Binder design notes for a CoA-binding protein

The target was a CoA-binding protein from the Terrabacteria group; the chain modelled may be a single domain of it. The binder was a minibinder of 63 residues. Both chains are numbered sequentially from their first residue.

Target sequence: MTRTLSRDFTALFAPRSVAVIGASNDHRKYGNWLSAQALRMTGERQVHLVNKRGESVLGQVPLRSLSDLNEAIDLAVITVPVNAFEDAVDDALAAGAGAIVGVTAGFAELGPDGKAIQDRLVRKIRDAGAMLLGPNCLGISDSTTQLTLASNPLPAGRVS

Starting binder sequence: MITAAEAYDLALDAARRRADRGESDPLTATQGGDSVTVALSGRRADHTFVDMDLLEEFIERLQ

Structure prediction before any mutation:
Amino acid sequence: MTRTLSRDFTALFAPRSVAVIGASNDHRKYGNWLSAQALRMTGERQVHLVNKRGESVLGQVPLRSLSDLNEAIDLAVITVPVNAFEDAVDDALAAGAGAIVGVTAGFAELGPDGKAIQDRLVRKIRDAGAMLLGPNCLGISDSTTQLTLASNPLPAGRVS
Amino acid sequence: MITAAEAYDLALDAARRRADRGESDPLTATQGGDSVTVALSGRRADHTFVDMDLLEEFIERLQ
């Protein structure tokens, strides 16, 4: 049986819609920085903030879950704690995400148990036909599509 | 699925081919244990792959 290399990277680098799962008002959390970056892209794409507690984030009322949408998403950026990560993956996949970027740390870099969980999640995402970047990464950007969702607490470039 | 080391070697070969073609957006790659991070400098942030089949697909599309 021959494996076919056929996945389209559009959902990852040129998404029409993006969800930030783990959106937060806590300035020390990646969910705050990522939500702020996502809201700057509403001129280019649809943006959804997701916070299962339903707390207002940067003046926006978030979804508690992507199941509250009646439309598909392309890209989910996930920054929830490690113990909530698989639930967030399941939410994104159920919403039709073609791409997931996992900012969350605490998987393979911590040893074999974390590696086993990560490998299972990779398989789950791939079996659903979706793409995974990360976990334990800084995010994603592409300047040619005005996509900037990187875990950087500073605005851009060098700051003194 | 190919190993991270095998995928890293593929990414280095792709980087060399892009440089030889004079591509304006050099590719770089770093291996971090069982992950590989690639970047197309000037355009995209570093992208960390733990799915090595996906990284291979990404590299093939850059040819």

The structures and the binding outcomes in these notes were all computed from models of the two chains together; none of them was measured.

The site on the target combined a greasy surface with positive charge and exposed backbone. Its nonpolar part included F9, F13, M131, L133 and I140. The positive charges came from R7, K115 and R126, and the backbone of G134, S141 and S143 was open to hydrogen bonding. The starting binder met this surface with three segments. D34, in a loop, lay against the target's K115. A second stretch ran from the loop at R43 through a strand to the loop at D51: R43 paired with the backbone of S143, H47 sat against F13 and L133, T48 paired with the backbone of G134, F49 covered L133, and D51 formed salt bridges with R7 and R126. The third segment was a helix, where L54 and F58 covered nonpolar surface, D53 and E57 faced arginines, and R61 reached the backbone of R7. In each round one mutation was made to the parent, meaning the best design so far.

The opening round tested D51A, in the loop just before the binder's second helix. The mutant is much less likely to bind, by the model, so the starting design stayed the parent. D51 had formed salt bridges with the target's R7 and R126 and had also rested against V122. With alanine there, the model no longer settled on a reliable placement of the binder. Alanine has no charge to offer two arginines, which probably accounts for much of the loss.

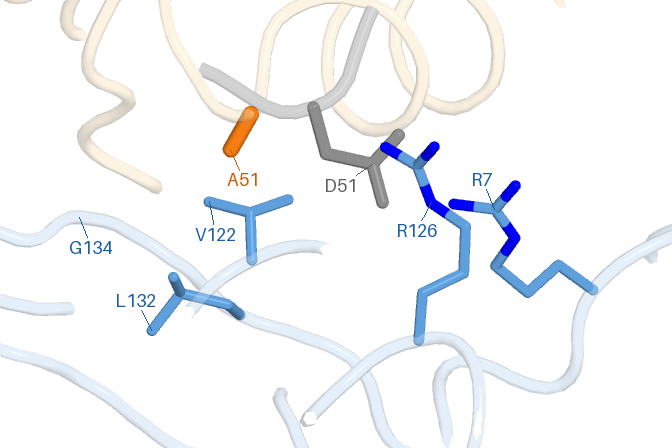
Close-up of D51A, with the old side chain in gray, the new one in orange and the target's R7, V122, R126, L132 and G134 in blue. Only one of the repeated predictions is pictured each time, with dashes for its possible hydrogen bonds; a bond that most other predictions lack is treated as absent in the text.

Next came F49S, in the binder's third strand. It scores far below the parent, which was kept. F49 had lain against L133 of the target, and the serine variant gave no dependable docked arrangement. Serine is small and polar, so it likely makes a poor partner for a leucine that had been covered by an aromatic ring.

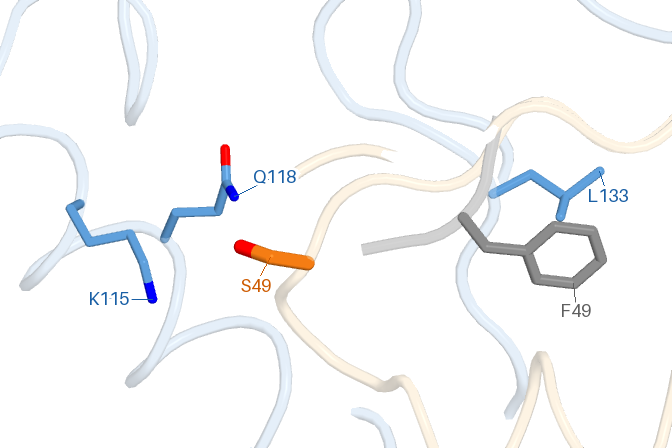
Close-up of F49S, the variant laid onto the earlier design's pose, with the target's K115, Q118 and L133.

The third round made L54Q, in the binder's second helix. This mutation is expected to hurt binding badly, and the parent did not change. L54 had touched R7, F9 and M131 of the target, a largely nonpolar setting. With glutamine the model again lost a trustworthy pose. The likely problem is that a polar amide was placed where a greasy side chain had been.

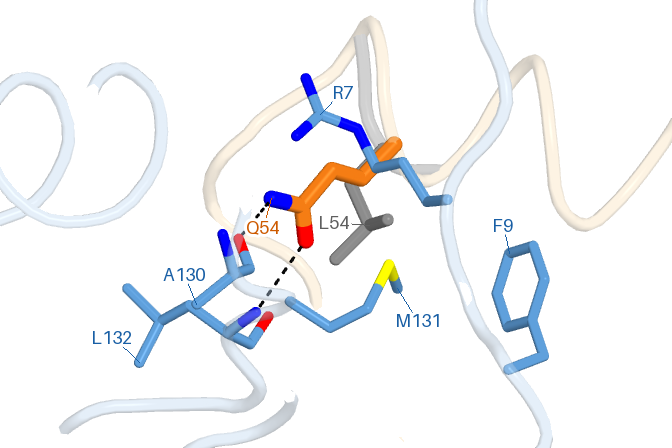
Close-up of L54Q, with the target's R7, F9, A130, M131 and L132.

R43M was tried in the loop leading into the third strand. It scores about level with the parent and was not carried forward. R43 had formed backbone hydrogen bonds with S143 and rested against T144. In the mutant, M43 lay against F13 and D142 instead, and its backbone bonded to S141 and D142. Nearby, the binder's G42 picked up a backbone bond to S143, and the side chain of H47 bonded to the backbone of S141. One set of contacts seems to have replaced another, which would fit the lack of any predicted change.

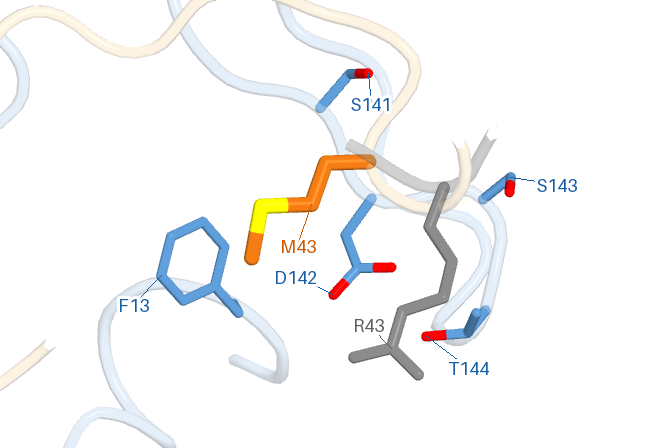
Close-up of R43M, with the target's F13, S141, D142, S143 and T144.

A45S followed, near the start of the third strand. The model saw no real difference in binding, and the parent stayed. Both alanine and serine had only marginal contact with the target's S141. Elsewhere in the mutant model, D51 lost its salt bridge with R7 and L54 no longer touched R7, yet the prediction held steady. The contacts do not explain why those losses carried no cost.

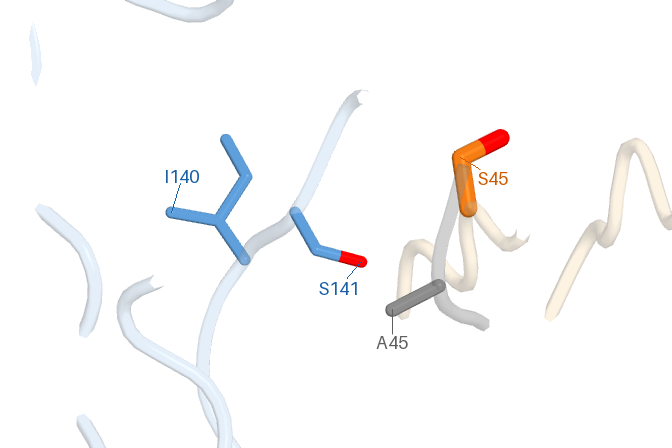
Close-up of A45S, with the target's I140 and S141.

In the next round F58T was made, in the binder's second helix. The mutant is predicted to bind more weakly, a plain loss though not a collapse, and it was set aside. F58 had covered both F9 and F13 of the target; T58 still reached F9 but not F13. H47 gained a side-chain hydrogen bond to the backbone of S141, which did not make up the difference. Threonine is smaller and has no aromatic ring, so it probably covers too little of this phenylalanine pair.

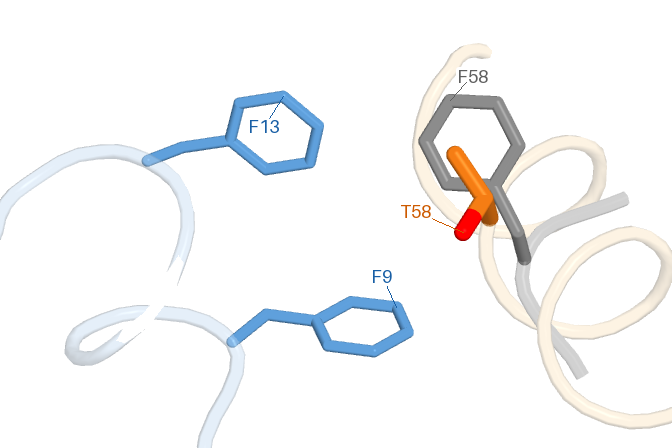
Close-up of F58T, with the target's F9 and F13.

L54A returned to the helix position where glutamine had been tried. The predicted loss was again large, and the parent was unchanged. The model did place this mutant, but A54 touched only M131, where L54 had also met R7 and F9. The binder's R61 lost its hydrogen bond to the backbone of R7 as well. Alanine is nonpolar, so polarity cannot be the complaint here; more likely it is too small to fill the space.

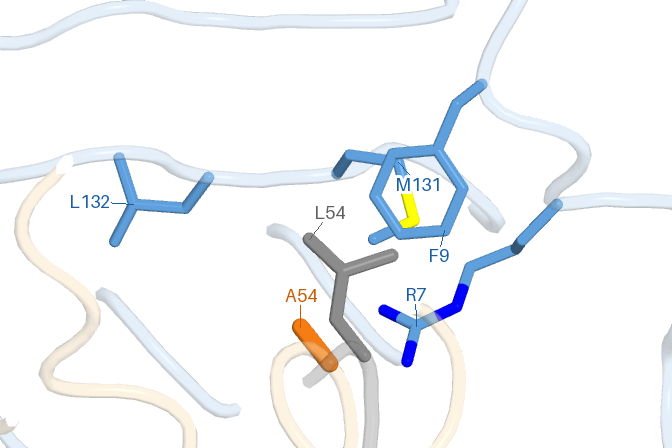
Close-up of L54A, with the target's R7, F9, M131 and L132.

R44G changed the first residue of the third strand. It is predicted to bind more tightly, a plain gain, and R44G became the new parent. Neither R44 nor G44 had more than slight contact with the target's S141, so little was given up at the position itself. H47 gained a side-chain hydrogen bond to the backbone of S141, but the same bond had appeared in R43M and F58T without any predicted benefit. The contacts therefore do not fully explain the gain. They show only that the arginine side chain was not doing much at this interface.

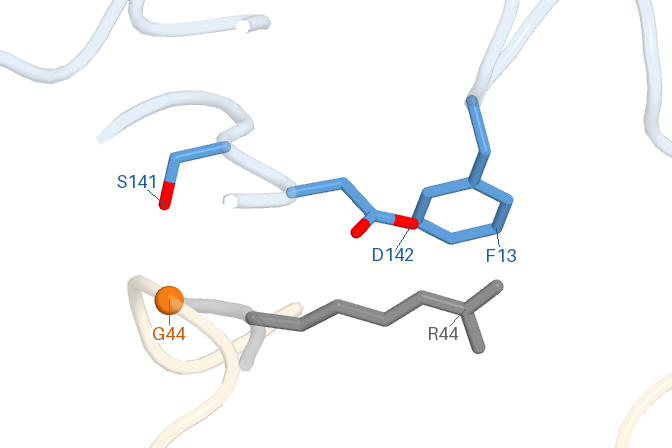
Close-up of R44G, with the target's F13, S141 and D142.

D51L was then made on the R44G parent. It scores far below that parent and was dropped. In this parent D51 rested against V122 and kept its salt bridge with R126, though not the one with R7. The leucine variant had no reliable pose. Leucine could in principle suit V122, but it cannot answer the charge of R126, and that seems to be the more serious loss.

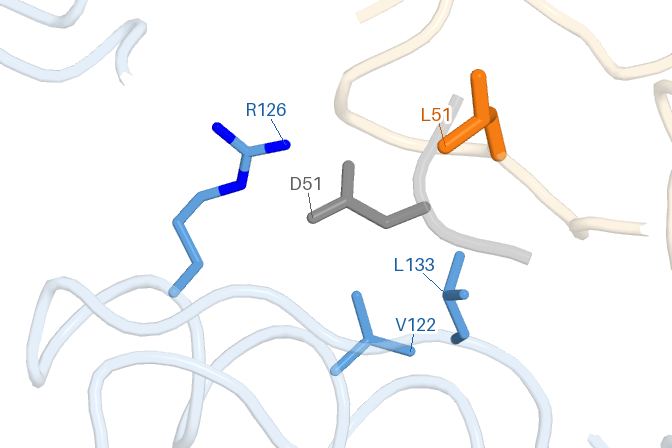
Close-up of D51L, the variant laid onto the earlier design's pose, with the target's V122, R126 and L133.

A45F put a large aromatic side chain near the start of the third strand. By the model it is much less likely to bind, and the R44G parent was retained. A45 had been making a backbone hydrogen bond to S141 of the target. With phenylalanine, no convincing docked arrangement remained. The bulky ring probably does not fit where the strand runs close to the target, although without a dependable pose the cause cannot be seen directly.

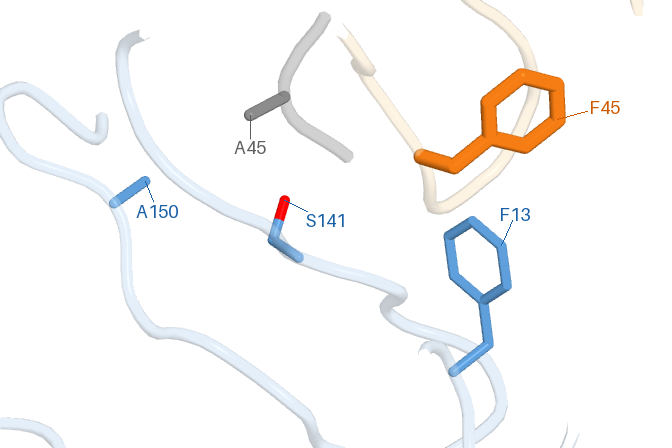
Close-up of A45F, the variant laid onto the earlier design's pose, with the target's F13, S141 and A150.

F49M gave the strand position a side chain that was still long and nonpolar. It is nonetheless expected to hurt severely, and the parent stood. F49 had covered L133, while the methionine variant could not be placed with any confidence. Since methionine is greasy too, the failure of serine here was probably not about polarity alone; the flat aromatic ring itself appears to matter.

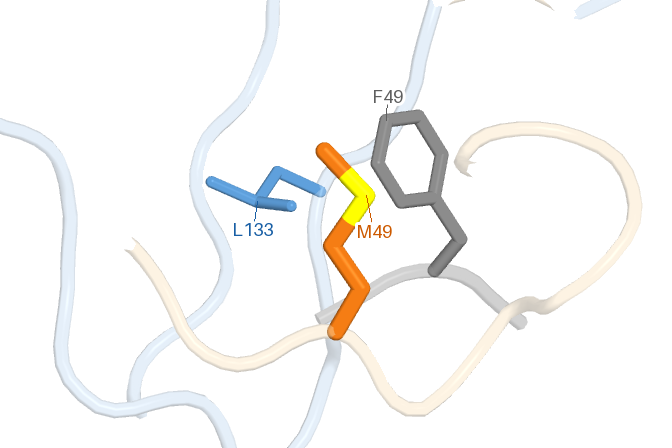
Close-up of F49M, with the target's L133.

R61A was made near the end of the binder's second helix. It scores above the parent by a plain margin, and the design with R44G+R61A became the new parent. In the R44G model, R61 had only rested against F9 of the target, and A61 still did so. The binder's E57 meanwhile gained a salt bridge with R126 while giving up its contact with F9. One reasonable inference is that removing a positive charge from a region already rich in target arginines helped, or at least cost nothing.

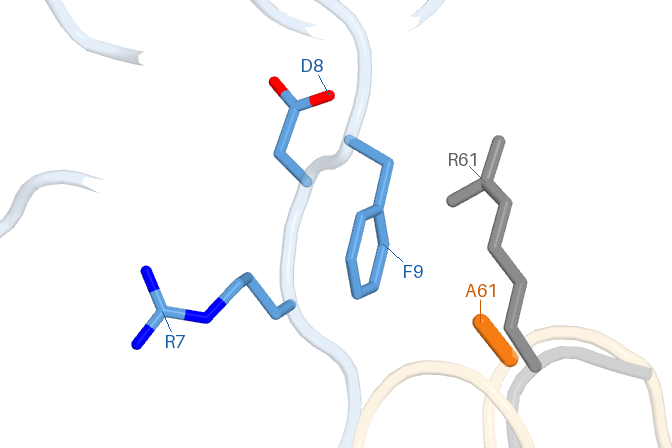
Close-up of R61A, with the target's R7, D8 and F9.

L54I offered the helix a side chain of the same composition as leucine, branched differently. The model predicts a large loss, so the parent was kept. This is awkward to explain, because I54 touched the same three target residues, R7, F9 and M131, that L54 had. G42 gained a backbone hydrogen bond to S143, and E57 lost its salt bridge with R126. That lost bridge may contribute, but the contacts do not account for so large a drop. Side-chain shape is a possible cause, not a demonstrated one.

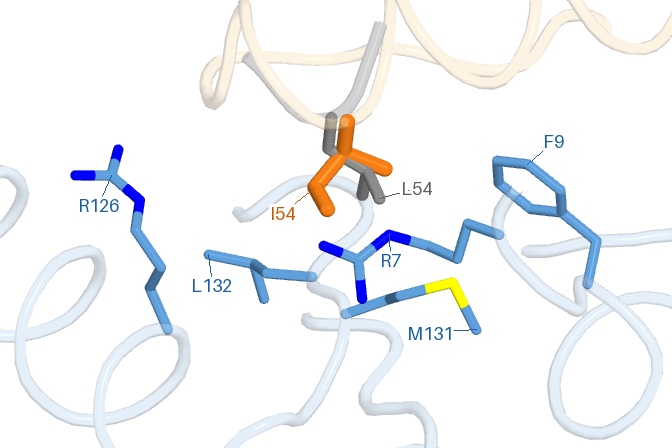
Close-up of L54I, with the target's R7, F9, R126, M131 and L132.

D51N swapped the loop aspartate for its neutral near-twin. It is predicted to bind far more weakly, and the parent remained in place. D51 had held its salt bridge with R126 and its contact with V122; the asparagine variant had no pose worth trusting. Because asparagine is almost the same size as aspartate, this comparison points to the negative charge as the feature the position needs.

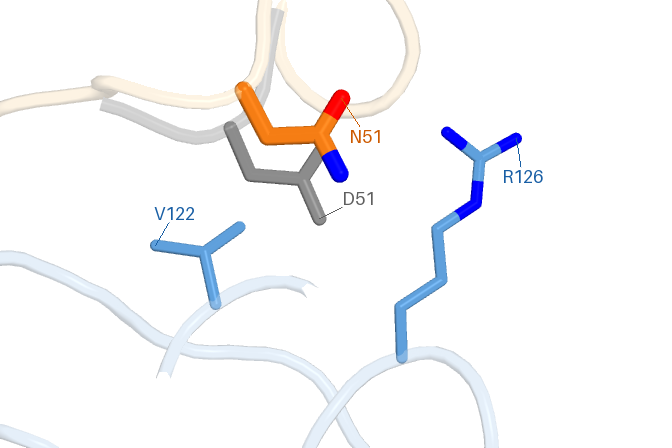
Close-up of D51N, with the target's V122 and R126.

With A45E, a longer, charged side chain was placed on the strand. The outcome was about even with the parent, and the mutation was not kept. E45 preserved the backbone hydrogen bond to S141, and E57 regained contact with F9. Glutamate is much larger than alanine, so the trouble with phenylalanine at this position was probably not size alone; a flexible, charged chain can perhaps stay in water where an aromatic ring cannot comfortably do so.

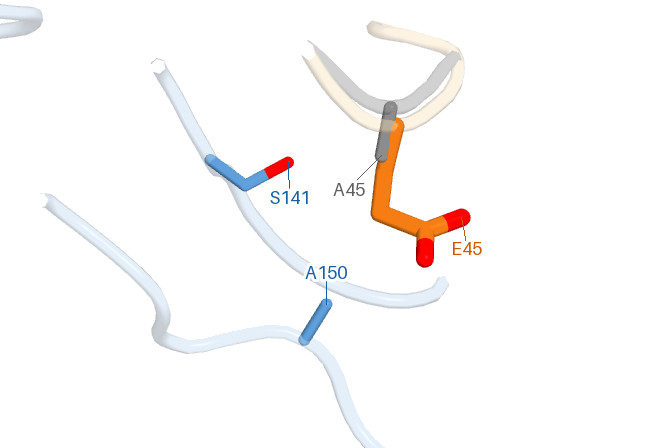
Close-up of A45E, with the target's S141 and A150.

H47L replaced the strand's histidine with a nonpolar side chain. The design is predicted to bind more tightly, again by a plain margin, and R44G+H47L+R61A became the parent. H47 had rested against F13, L133 and I140 of the target and bonded through its side chain to the backbone of S141. L47 kept all three nonpolar contacts and gave up the hydrogen bond. Leucine is the greasier partner for this trio, which likely outweighed the lost bond.

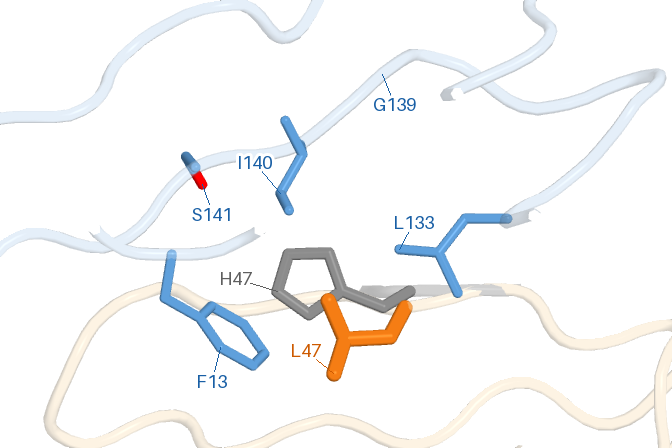
Close-up of H47L, with the target's F13, L133, G139, I140 and S141.

F49V tested a small, branched nonpolar side chain at the strand position. It scores far below the parent and was rejected. V49 held no lasting contact with the target, whereas F49 had covered L133. The binder's V50 also lost its contact with G134, and E57 its salt bridge with R126. Valine probably does not reach far enough to do what the phenylalanine did.

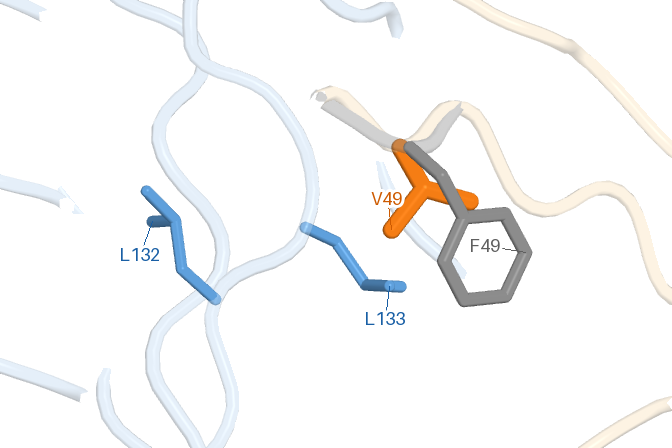
Close-up of F49V, with the target's L132 and L133.

D34K reversed the charge in the loop that faces K115. The model expects a large loss of binding, and the parent was left as it was. D34 had lain against K115; K34 had no stable contact with the target, the whole binder shifted in its pose, and E57 no longer touched R7. Two positive charges repel, so a lysine facing a lysine is the likely source of the trouble.

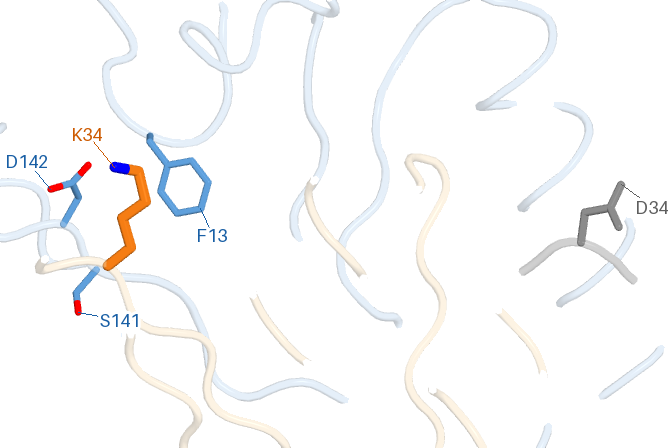
Close-up of D34K, the old binder laid onto the new pose, with the target's F13, S141 and D142.

D34N removed the charge at that same loop position without reversing it. Predicted binding was essentially unchanged, and the mutation was not adopted. N34 still rested against K115 and also touched A108. A neutral polar side chain appears to be tolerated here, which suggests that the lysine failed because of its positive charge, not because the aspartate's negative charge was indispensable.

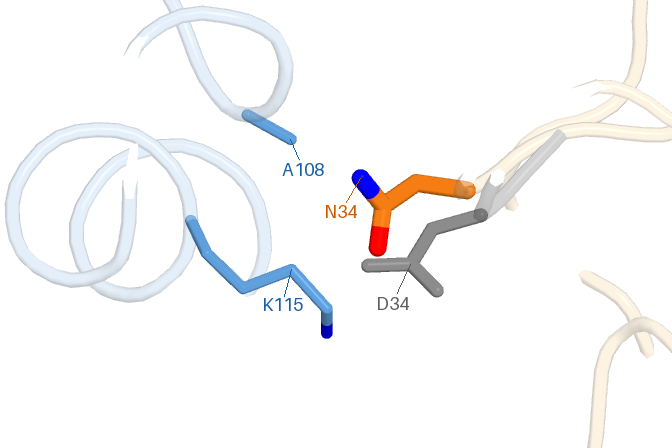
Close-up of D34N, with the target's A108 and K115.

The best design overall was therefore the starting binder with R44G+H47L+R61A. It is predicted to bind far more tightly than the starting design, and the model places it with confidence.

Final binder sequence: MITAAEAYDLALDAARRRADRGESDPLTATQGGDSVTVALSGRGADLTFVDMDLLEEFIEALQ

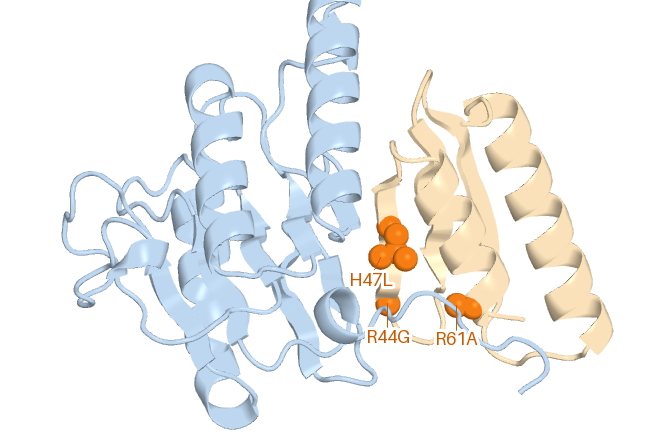
The whole final complex, with the target in pale blue, the binder in pale orange and the side chains that differ from the start as orange spheres.

Taken together, the predictions favor a binder that covers this target's greasy surface and answers its arginines with negative charge. Position 49 wants phenylalanine over L133; serine, methionine and valine all failed badly there. Position 54 wants leucine against R7, F9 and M131. Glutamine, alanine and even isoleucine were heavily penalized, the last for reasons the contacts leave open. Position 58 is best kept as phenylalanine across F9 and F13, since threonine was worse, though no other replacement was tried. At position 47, leucine is favored over histidine beside F13, L133 and I140.

Position 51 needs aspartate facing R126, because alanine, leucine and asparagine each cost a great deal. E57 also forms salt bridges with R7 and R126 in the final model, but it was never mutated, so its importance is only inferred. Facing K115, position 34 accepts aspartate or asparagine and should not carry lysine.

Other positions are more forgiving. Position 43 took methionine without a predicted change, and position 45 took serine or glutamate but not phenylalanine. Arginine is best avoided at 44 and 61, where glycine and alanine respectively were favored, although the contacts only partly explain why. The main things to avoid are small or polar replacements under the nonpolar contacts, loss of the negative charge at 51, and added positive charge near K115.